# Tuning a minibinder against ADP-ribose 1''-phosphate phosphatase

The starting design was a helical minibinder of 64 residues, modelled against ADP-ribose 1''-phosphate phosphatase from leotiomyceta.

Target sequence: MSPTSNPAPPPTFSNAAPQTISLTHHTGDIFAAPDSSVLIHACNTKGSWGAGIALAFKTAYPNAYTAYHTHCISKSVQTGTCLLIAPCETDIGPKHWIACLFTSKAYGRKKDAPEEILRNTGSAVKELLVQVMQARGGEEKVGGLRMCRINSGKFGVEWERTKVVLEGIRLEGSGGGINIEIWDRGDEFV

Starting design: MSSEEQERAIREFIRAAKKGEVSASAKEIEELLEVALKLKDRKLRAELKKALIILAYRLERKRR

A model of the two together, with the target as the first chain:
Amino acid sequence: MSPTSNPAPPPTFSNAAPQTISLTHHTGDIFAAPDSSVLIHACNTKGSWGAGIALAFKTAYPNAYTAYHTHCISKSVQTGTCLLIAPCETDIGPKHWIACLFTSKAYGRKKDAPEEILRNTGSAVKELLVQVMQARGGEEKVGGLRMCRINSGKFGVEWERTKVVLEGIRLEGSGGGINIEIWDRGDEFV
Amino acid sequence: MSSEEQERAIREFIRAAKKGEVSASAKEIEELLEVALKLKDRKLRAELKKALIILAYRLERKRR
Repeated sequence: MSPTSNPAPPPTFSNAAPQTISLTHHTGDIFAAPDSSVLIHACNTKGSWGAGIALAFKTAYPNAYTAYHTHCISKSVQTGTCLLIAPCETDIGPKHWIACLFTSKAYGRKKDAPEEILRNTGSAVKELLVQVMQARGGEEKVGGLRMCRINSGKFGVEWERTKVVLEGIRLEGSGGGINIEIWDRGDEFV
Repeated sequence: MSSEEQERAIREFIRAAKKGEVSASAKEIEELLEVALKLKDRKLRAELKKALIILAYRLERKRR
């Protein structure tokens, strides 16, 4: 006979599984996303999209850049946070949310250490996902999540390390997964 | 430069950029973005922005 049903049970497990993050890899133009998509990239806190993929974002979304720049120069922006910018371009075409992950204060010789960038990435993405869920709860049109291979360019962090951080994120919720599409342009522009 | 001359030059630039015949610095891309944003021809504006995005990707690859 098993032990009686009366003994104090061991510490209980939660019946609700946390939401987890899954990543899928895609080759192509991140900017050719469906309407209401969230396009995610890593940003410095200095208010400049002057190089790399960030310059492409500025070219595609100049009004979102203005919002990002104004935010950075008018506030004390902390790494480990994010800015989610609602669609604000005036050109005809799909409307996209732009998500700025503040993963490092600068890039190049003055960038934060890899471990700090990774910690900031985890915090910033978690904050972003909370903001996305809040926007969806407010009946805004918020589509799928698309992210660059962040941190592996100017910030110098191996993508696999960032991938582990992202896959380790856990959110309170009713279970299931949140997919983030990782988009890489590839070599088609060579 | 007249509007017609400017548009012709822009179309040649777009063609050359897509074929990899020209390059641009980040500053030049930003200056050309300002030009693109002032164009009234919606289709030409879109094509110039696409060309500038291509150049931005190429600039990043060259700096590796």

The binder's second and third helices lay against the target's I53–P62 stretch, which is largely helical. From the second helix, I29, L33 and L37 met the target's L55, T59 and P62, while E30 formed a salt bridge with its K58. The third helix ran from the target's loop at D91 and I92, past T59 and A60, to G52 and the residues from R185 onward.

All structures and shifts in binding described here were computed, not measured. Each candidate made one change to the binder and was compared with the running best, initially the starting design.

## Candidate 1: R61A

The binder's R61 formed a salt bridge with the target's D187, hydrogen-bonded to the backbone of G186 and rested against V190. Replacing it with alanine left predicted affinity about the same, and the change was not kept. A61 only grazed the target's E188, so the arginine's contacts apparently contributed little. Exposed salt bridges often do, because water competes for both partners.

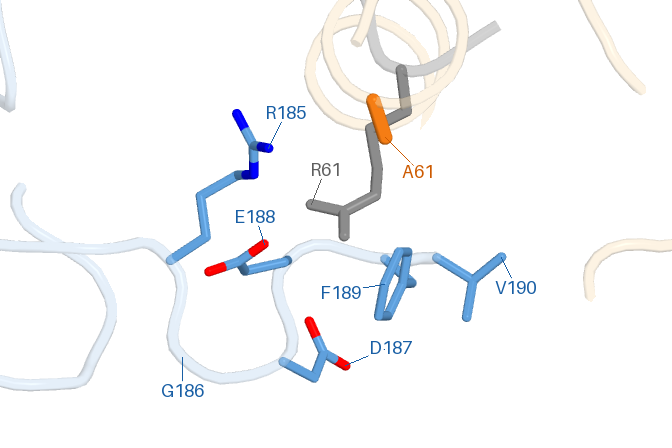
R61A beside the target's R185–V190, with the old side chain in gray, the new one in orange and target residues in blue. Dashes in these pictures mark polar contacts in a single prediction; the text goes by what most predictions agree on, which may be fewer bonds.

## Candidate 2: L52A

L52, on the binder's third helix, leaned on the target's T59. The alanine variant was predicted to bind far more weakly and was dropped. It could not be placed reliably on the target, leaving no contacts to interpret. Leucine's bulk probably helped to cover T59, to brace the binder's own helices, or both.

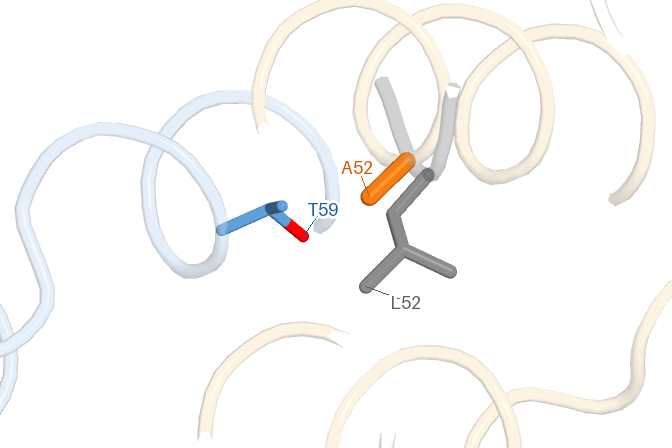
L52A with the target's T59.

## Candidate 3: K49F

The binder's K49 lay against the target's A60 and paired its charge with D91. Phenylalanine here was predicted to impair binding severely, and the starting design remained the running best. The docking was too uncertain to read. Lysine offers a flexible hydrocarbon stem with a positive tip, and a rigid, uncharged ring plausibly could not serve both neighbours.

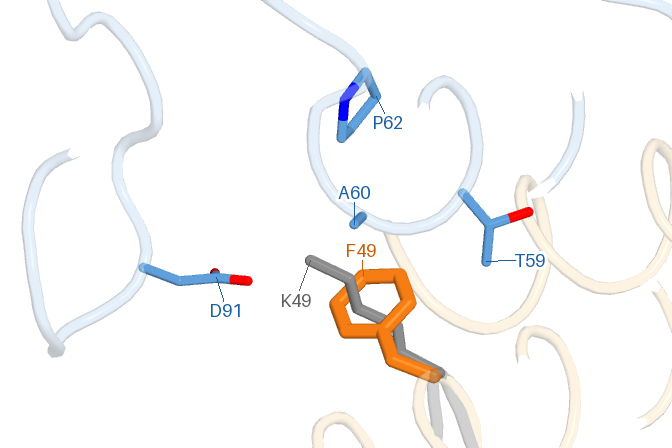
K49F laid onto the earlier design's pose, with the target's T59, A60, P62 and D91.

## Candidate 4: E60L

E60, late in the binder's third helix, sat against the target's G52. With leucine in its place, predicted affinity decreased, so glutamate stayed. L60 still touched G52, and the contacts did not explain the loss. One possibility is that an acid better suited a region near the target's K154.

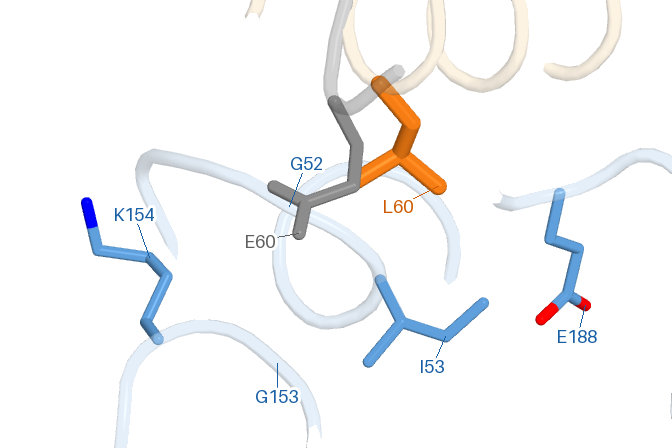
E60L with the target's G52, I53, G153, K154 and E188.

## Candidate 5: L52I

This change swapped the binder's L52, which touched the target's T59, for its isomer isoleucine. The candidate ranked about level with the running best and was not adopted. I52 held the T59 contact, and the binder's I53 gained one with the target's A56. Unlike alanine, isoleucine preserved the nonpolar bulk, which seemed sufficient in this setting.

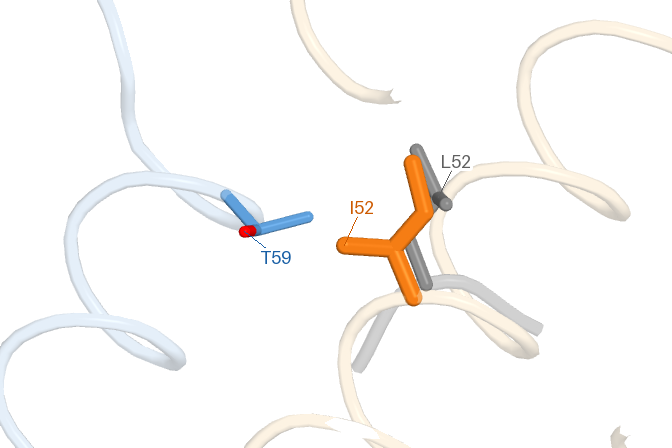
L52I with the target's T59.

## Candidate 6: R61P

Proline replaced the binder's R61, which had engaged the target's G186, D187 and V190. Predicted binding hardly moved, and the running best stood. P61 had no lasting contact with the target. The binder's E60 now touched the target's I53 and hydrogen-bonded to its backbone, while the binder's R63 came near the similarly charged R149 of the target. Proline disrupts helices, but so near the chain's end there was probably little to disrupt.

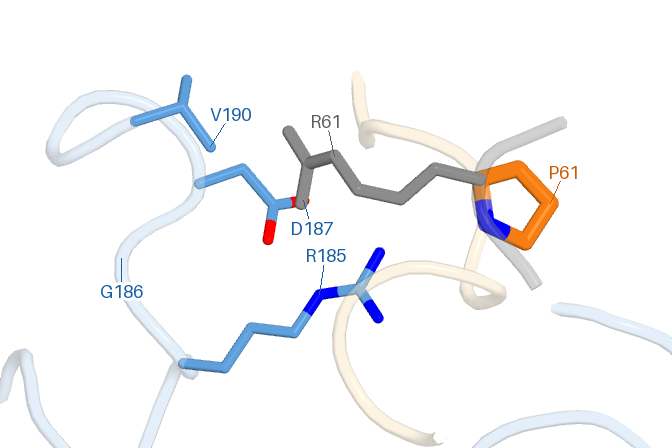
R61P with the target's R185, G186, D187 and V190.

## Candidate 7: R63E

R63, the binder's penultimate residue, lay close to the target's K154, also positively charged. Glutamate here was predicted to improve binding, and this candidate became the running best. E63 formed a salt bridge with K154, and the binder's K49 added close packing to its charge pairing with the target's D91. Turning a repulsion into an attraction was the likely source of the gain.

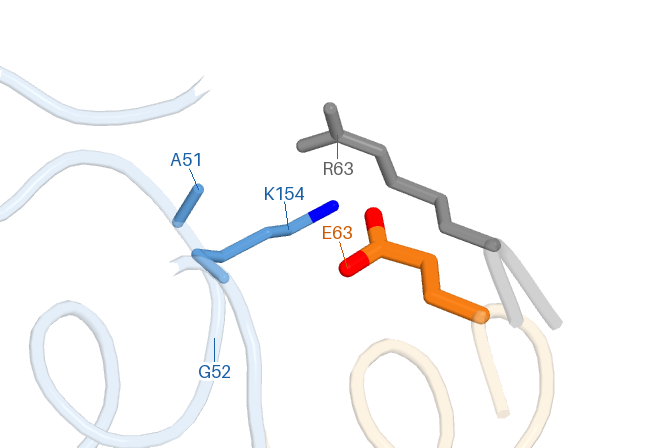
R63E with the target's A51, G52 and K154.

## Candidate 8: A56K

The binder's A56 faced the target's L55 and A56. Lysine at this position was predicted to diminish binding sharply, and the R63E design was retained. No dependable pose emerged. The likely problem was a charged group forced against nonpolar side chains, where it would lose water without finding a partner.

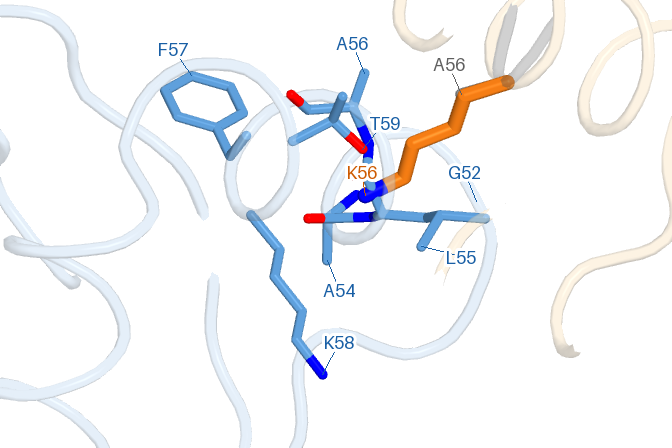
A56K laid onto the earlier design's pose, with the target's G52 and A54–T59.

## Candidate 9: R61L

In the running best, the binder's R61 rested only on the target's V190. Changing it to leucine made no real difference to predicted affinity and was not carried forward. L61 merely brushed the target's G186 and D187, suggesting that this position offered no snug site for a hydrophobic group.

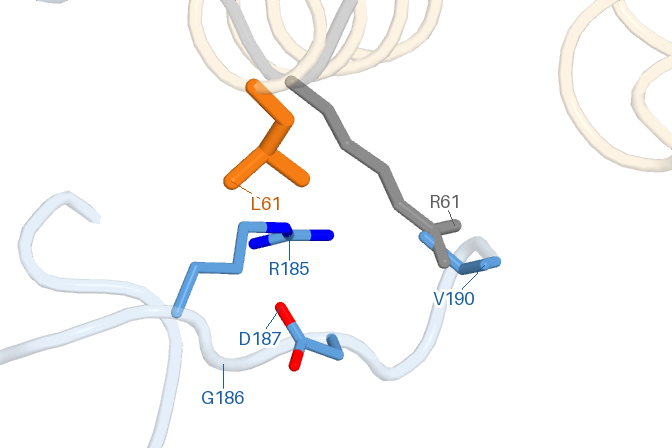
R61L with the target's R185, G186, D187 and V190.

## Candidate 10: L48F

L48, in the binder's third helix, made no persistent contact with the target. The phenylalanine variant ranked much the same and was set aside. F48 did not engage the target either. Elsewhere, the binder's L52 lost its contact with the target's T59, and its R61 approached the like charge of the target's R185. Neither shift came with an evident penalty, hinting that L52 mattered for more than touching T59.

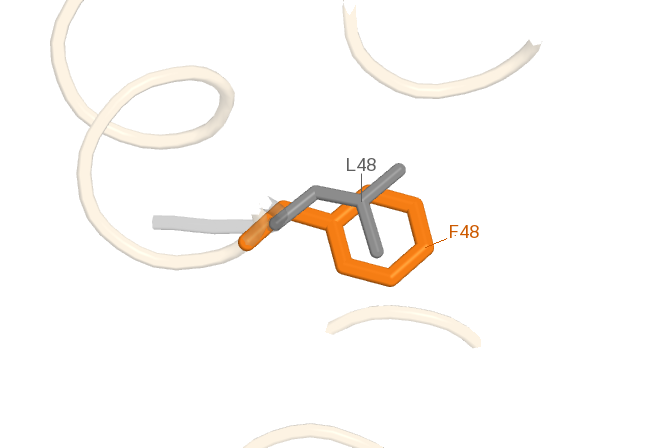
L48F, with no target residue close enough to be drawn.

## Candidate 11: L59Y

The binder's L59 made only glancing contact with the target's L55. With tyrosine there, the design was predicted to bind much more weakly, so leucine stayed. Y59 found no stable partner on the target. The binder's K49 lost its packing against the target's D91, and its Y57 lost contact with the target's F31. The larger ring may have disturbed how the helix sat, though these losses alone hardly explained so large a drop.

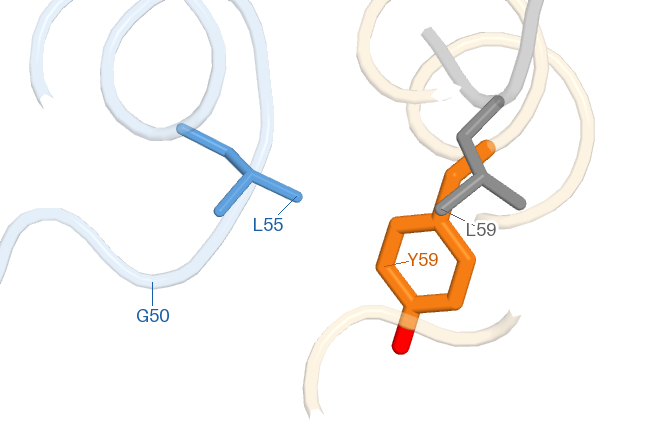
L59Y with the target's G50 and L55.

## Candidate 12: A56I

Isoleucine replaced the binder's A56, opposite the target's L55 and A56. Predicted affinity increased, and the design carrying R63E/A56I became the running best. I56 kept both partners, while the binder's K49 gained contact with the target's T59 and its Y57 lost contact with F31. A larger nonpolar side chain probably filled this patch more fully. That also suggested lysine had suffered from its charge or reach, since some extra volume was welcome.

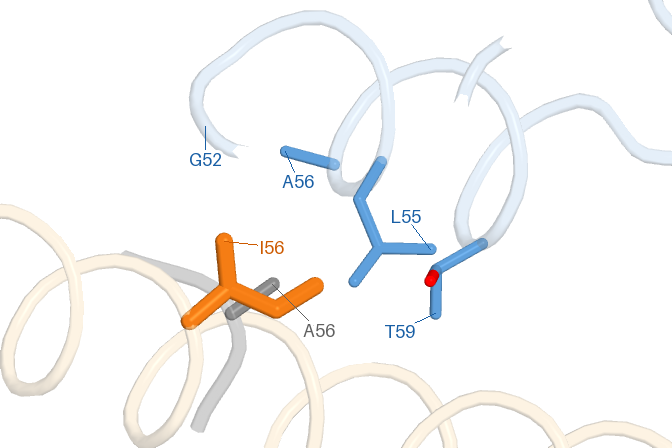
A56I with the target's G52, L55, A56 and T59.

## Candidate 13: A46G

A46, early in the binder's third helix, had no regular partner on the target. Glycine left predicted binding essentially unchanged and was not taken up. G46 likewise stayed clear of the target, although the binder's R45 gained a hydrogen bond to the target's T90 and its Y57 reached F189. Glycine tends to loosen helices, but no net cost was apparent.

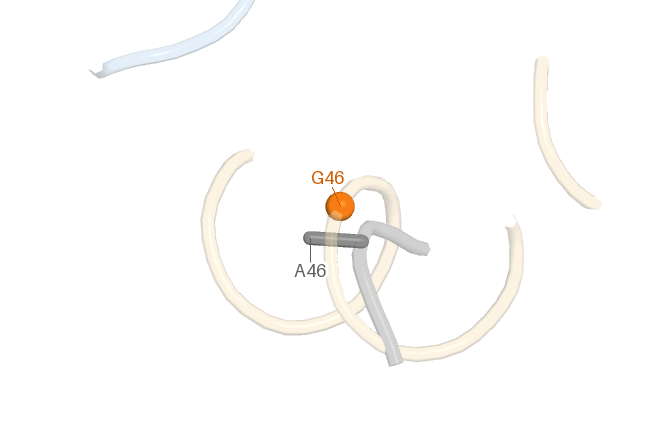
A46G, with no target residue close enough to be drawn.

## Candidate 14: K43R

The binder's K43 did not consistently touch the target. An arginine there ranked alongside the running best without displacing it. R43 also stayed out of the interface, while the binder's I54 and Y57 picked up contacts with the target's F189. Exchanging one positive side chain for another away from the target presumably altered little.

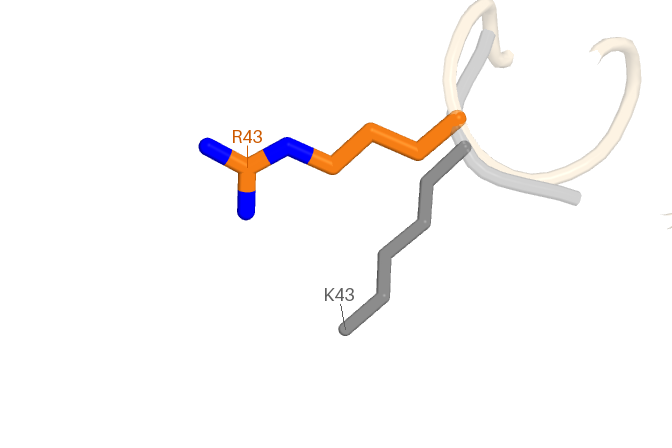
K43R, with no target residue close enough to be drawn.

## Candidate 15: L52I

The binder's L52, still against the target's T59, was changed to isoleucine in the R63E/A56I design. This candidate ranked lower and was discarded. I52 kept T59, and the binder's I53 and I56 gained contacts with the target's A56 and G52, respectively. However, the binder's E30 lost both the target's L55 and its salt bridge to K58, and the binder's K49 lost a hydrogen bond to the target's A60 backbone.

The same change had been neutral in the starting design. With I56 one helical turn away, another side chain branching close to the backbone may have shifted the binder's seating.

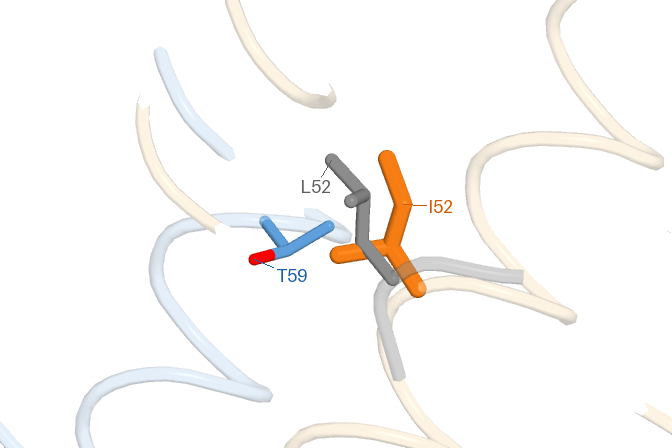
L52I with the target's T59.

## Candidate 16: R61A

The binder's R61, by now only skimming the target's R185 and D187, was replaced with alanine. Predicted affinity held steady, and the running best was unchanged. A61 lightly touched the target's R185 and V190, again consistent with a position that added little.

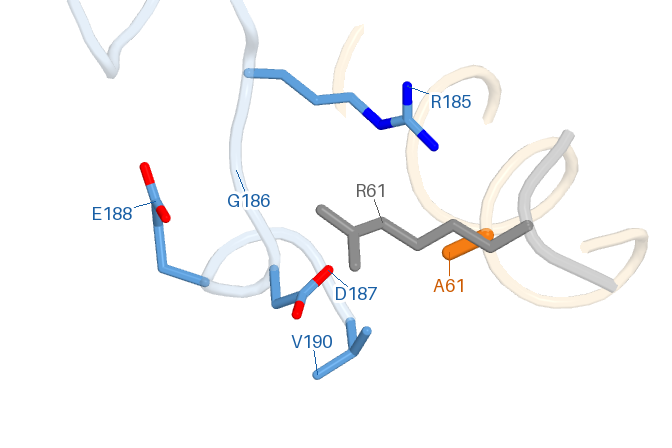
R61A with the target's R185–E188 and V190.

## The resulting design

The best design overall was candidate 12, carrying R63E/A56I. It was predicted to bind far more tightly than the starting design, and its interface was modelled with confidence.

Final design: MSSEEQERAIREFIRAAKKGEVSASAKEIEELLEVALKLKDRKLRAELKKALIILIYRLERKER

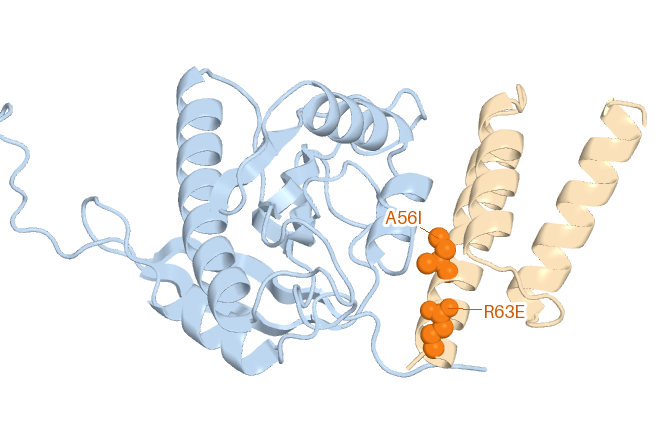
The whole final complex, with the target in pale blue, the binder in pale orange and the side chains that differ from the start as orange spheres.

## What this target wants from a binder

The predictions favored nonpolar cover for the target's L55, A56, T59 and A60. On the binder, that meant isoleucine at 56 and leucine at 52, with I29, L33 and I53 completing the patch and L37 meeting the target's P62. Those last four positions were never varied, so their importance was inferred from contacts alone.

Around this patch, the predictions favored complementary charge: binder K49 for the target's D91, supported by the untested pairings of binder R45 with D91 and binder E30 with K58. Glutamate was preferred to arginine at 63, near the target's K154, although that salt bridge was not a steady feature of the final model. Glutamate was also preferred to leucine at 60, beside the target's G52.

The changes to avoid, as modelled, were lysine at binder position 56, alanine at 52, and aromatic rings at 49 or 59. Isoleucine at 52 was also disfavored in the design carrying R63E/A56I. Positions 43, 46, 48 and 61 tolerated the changes tried but offered no predicted gain.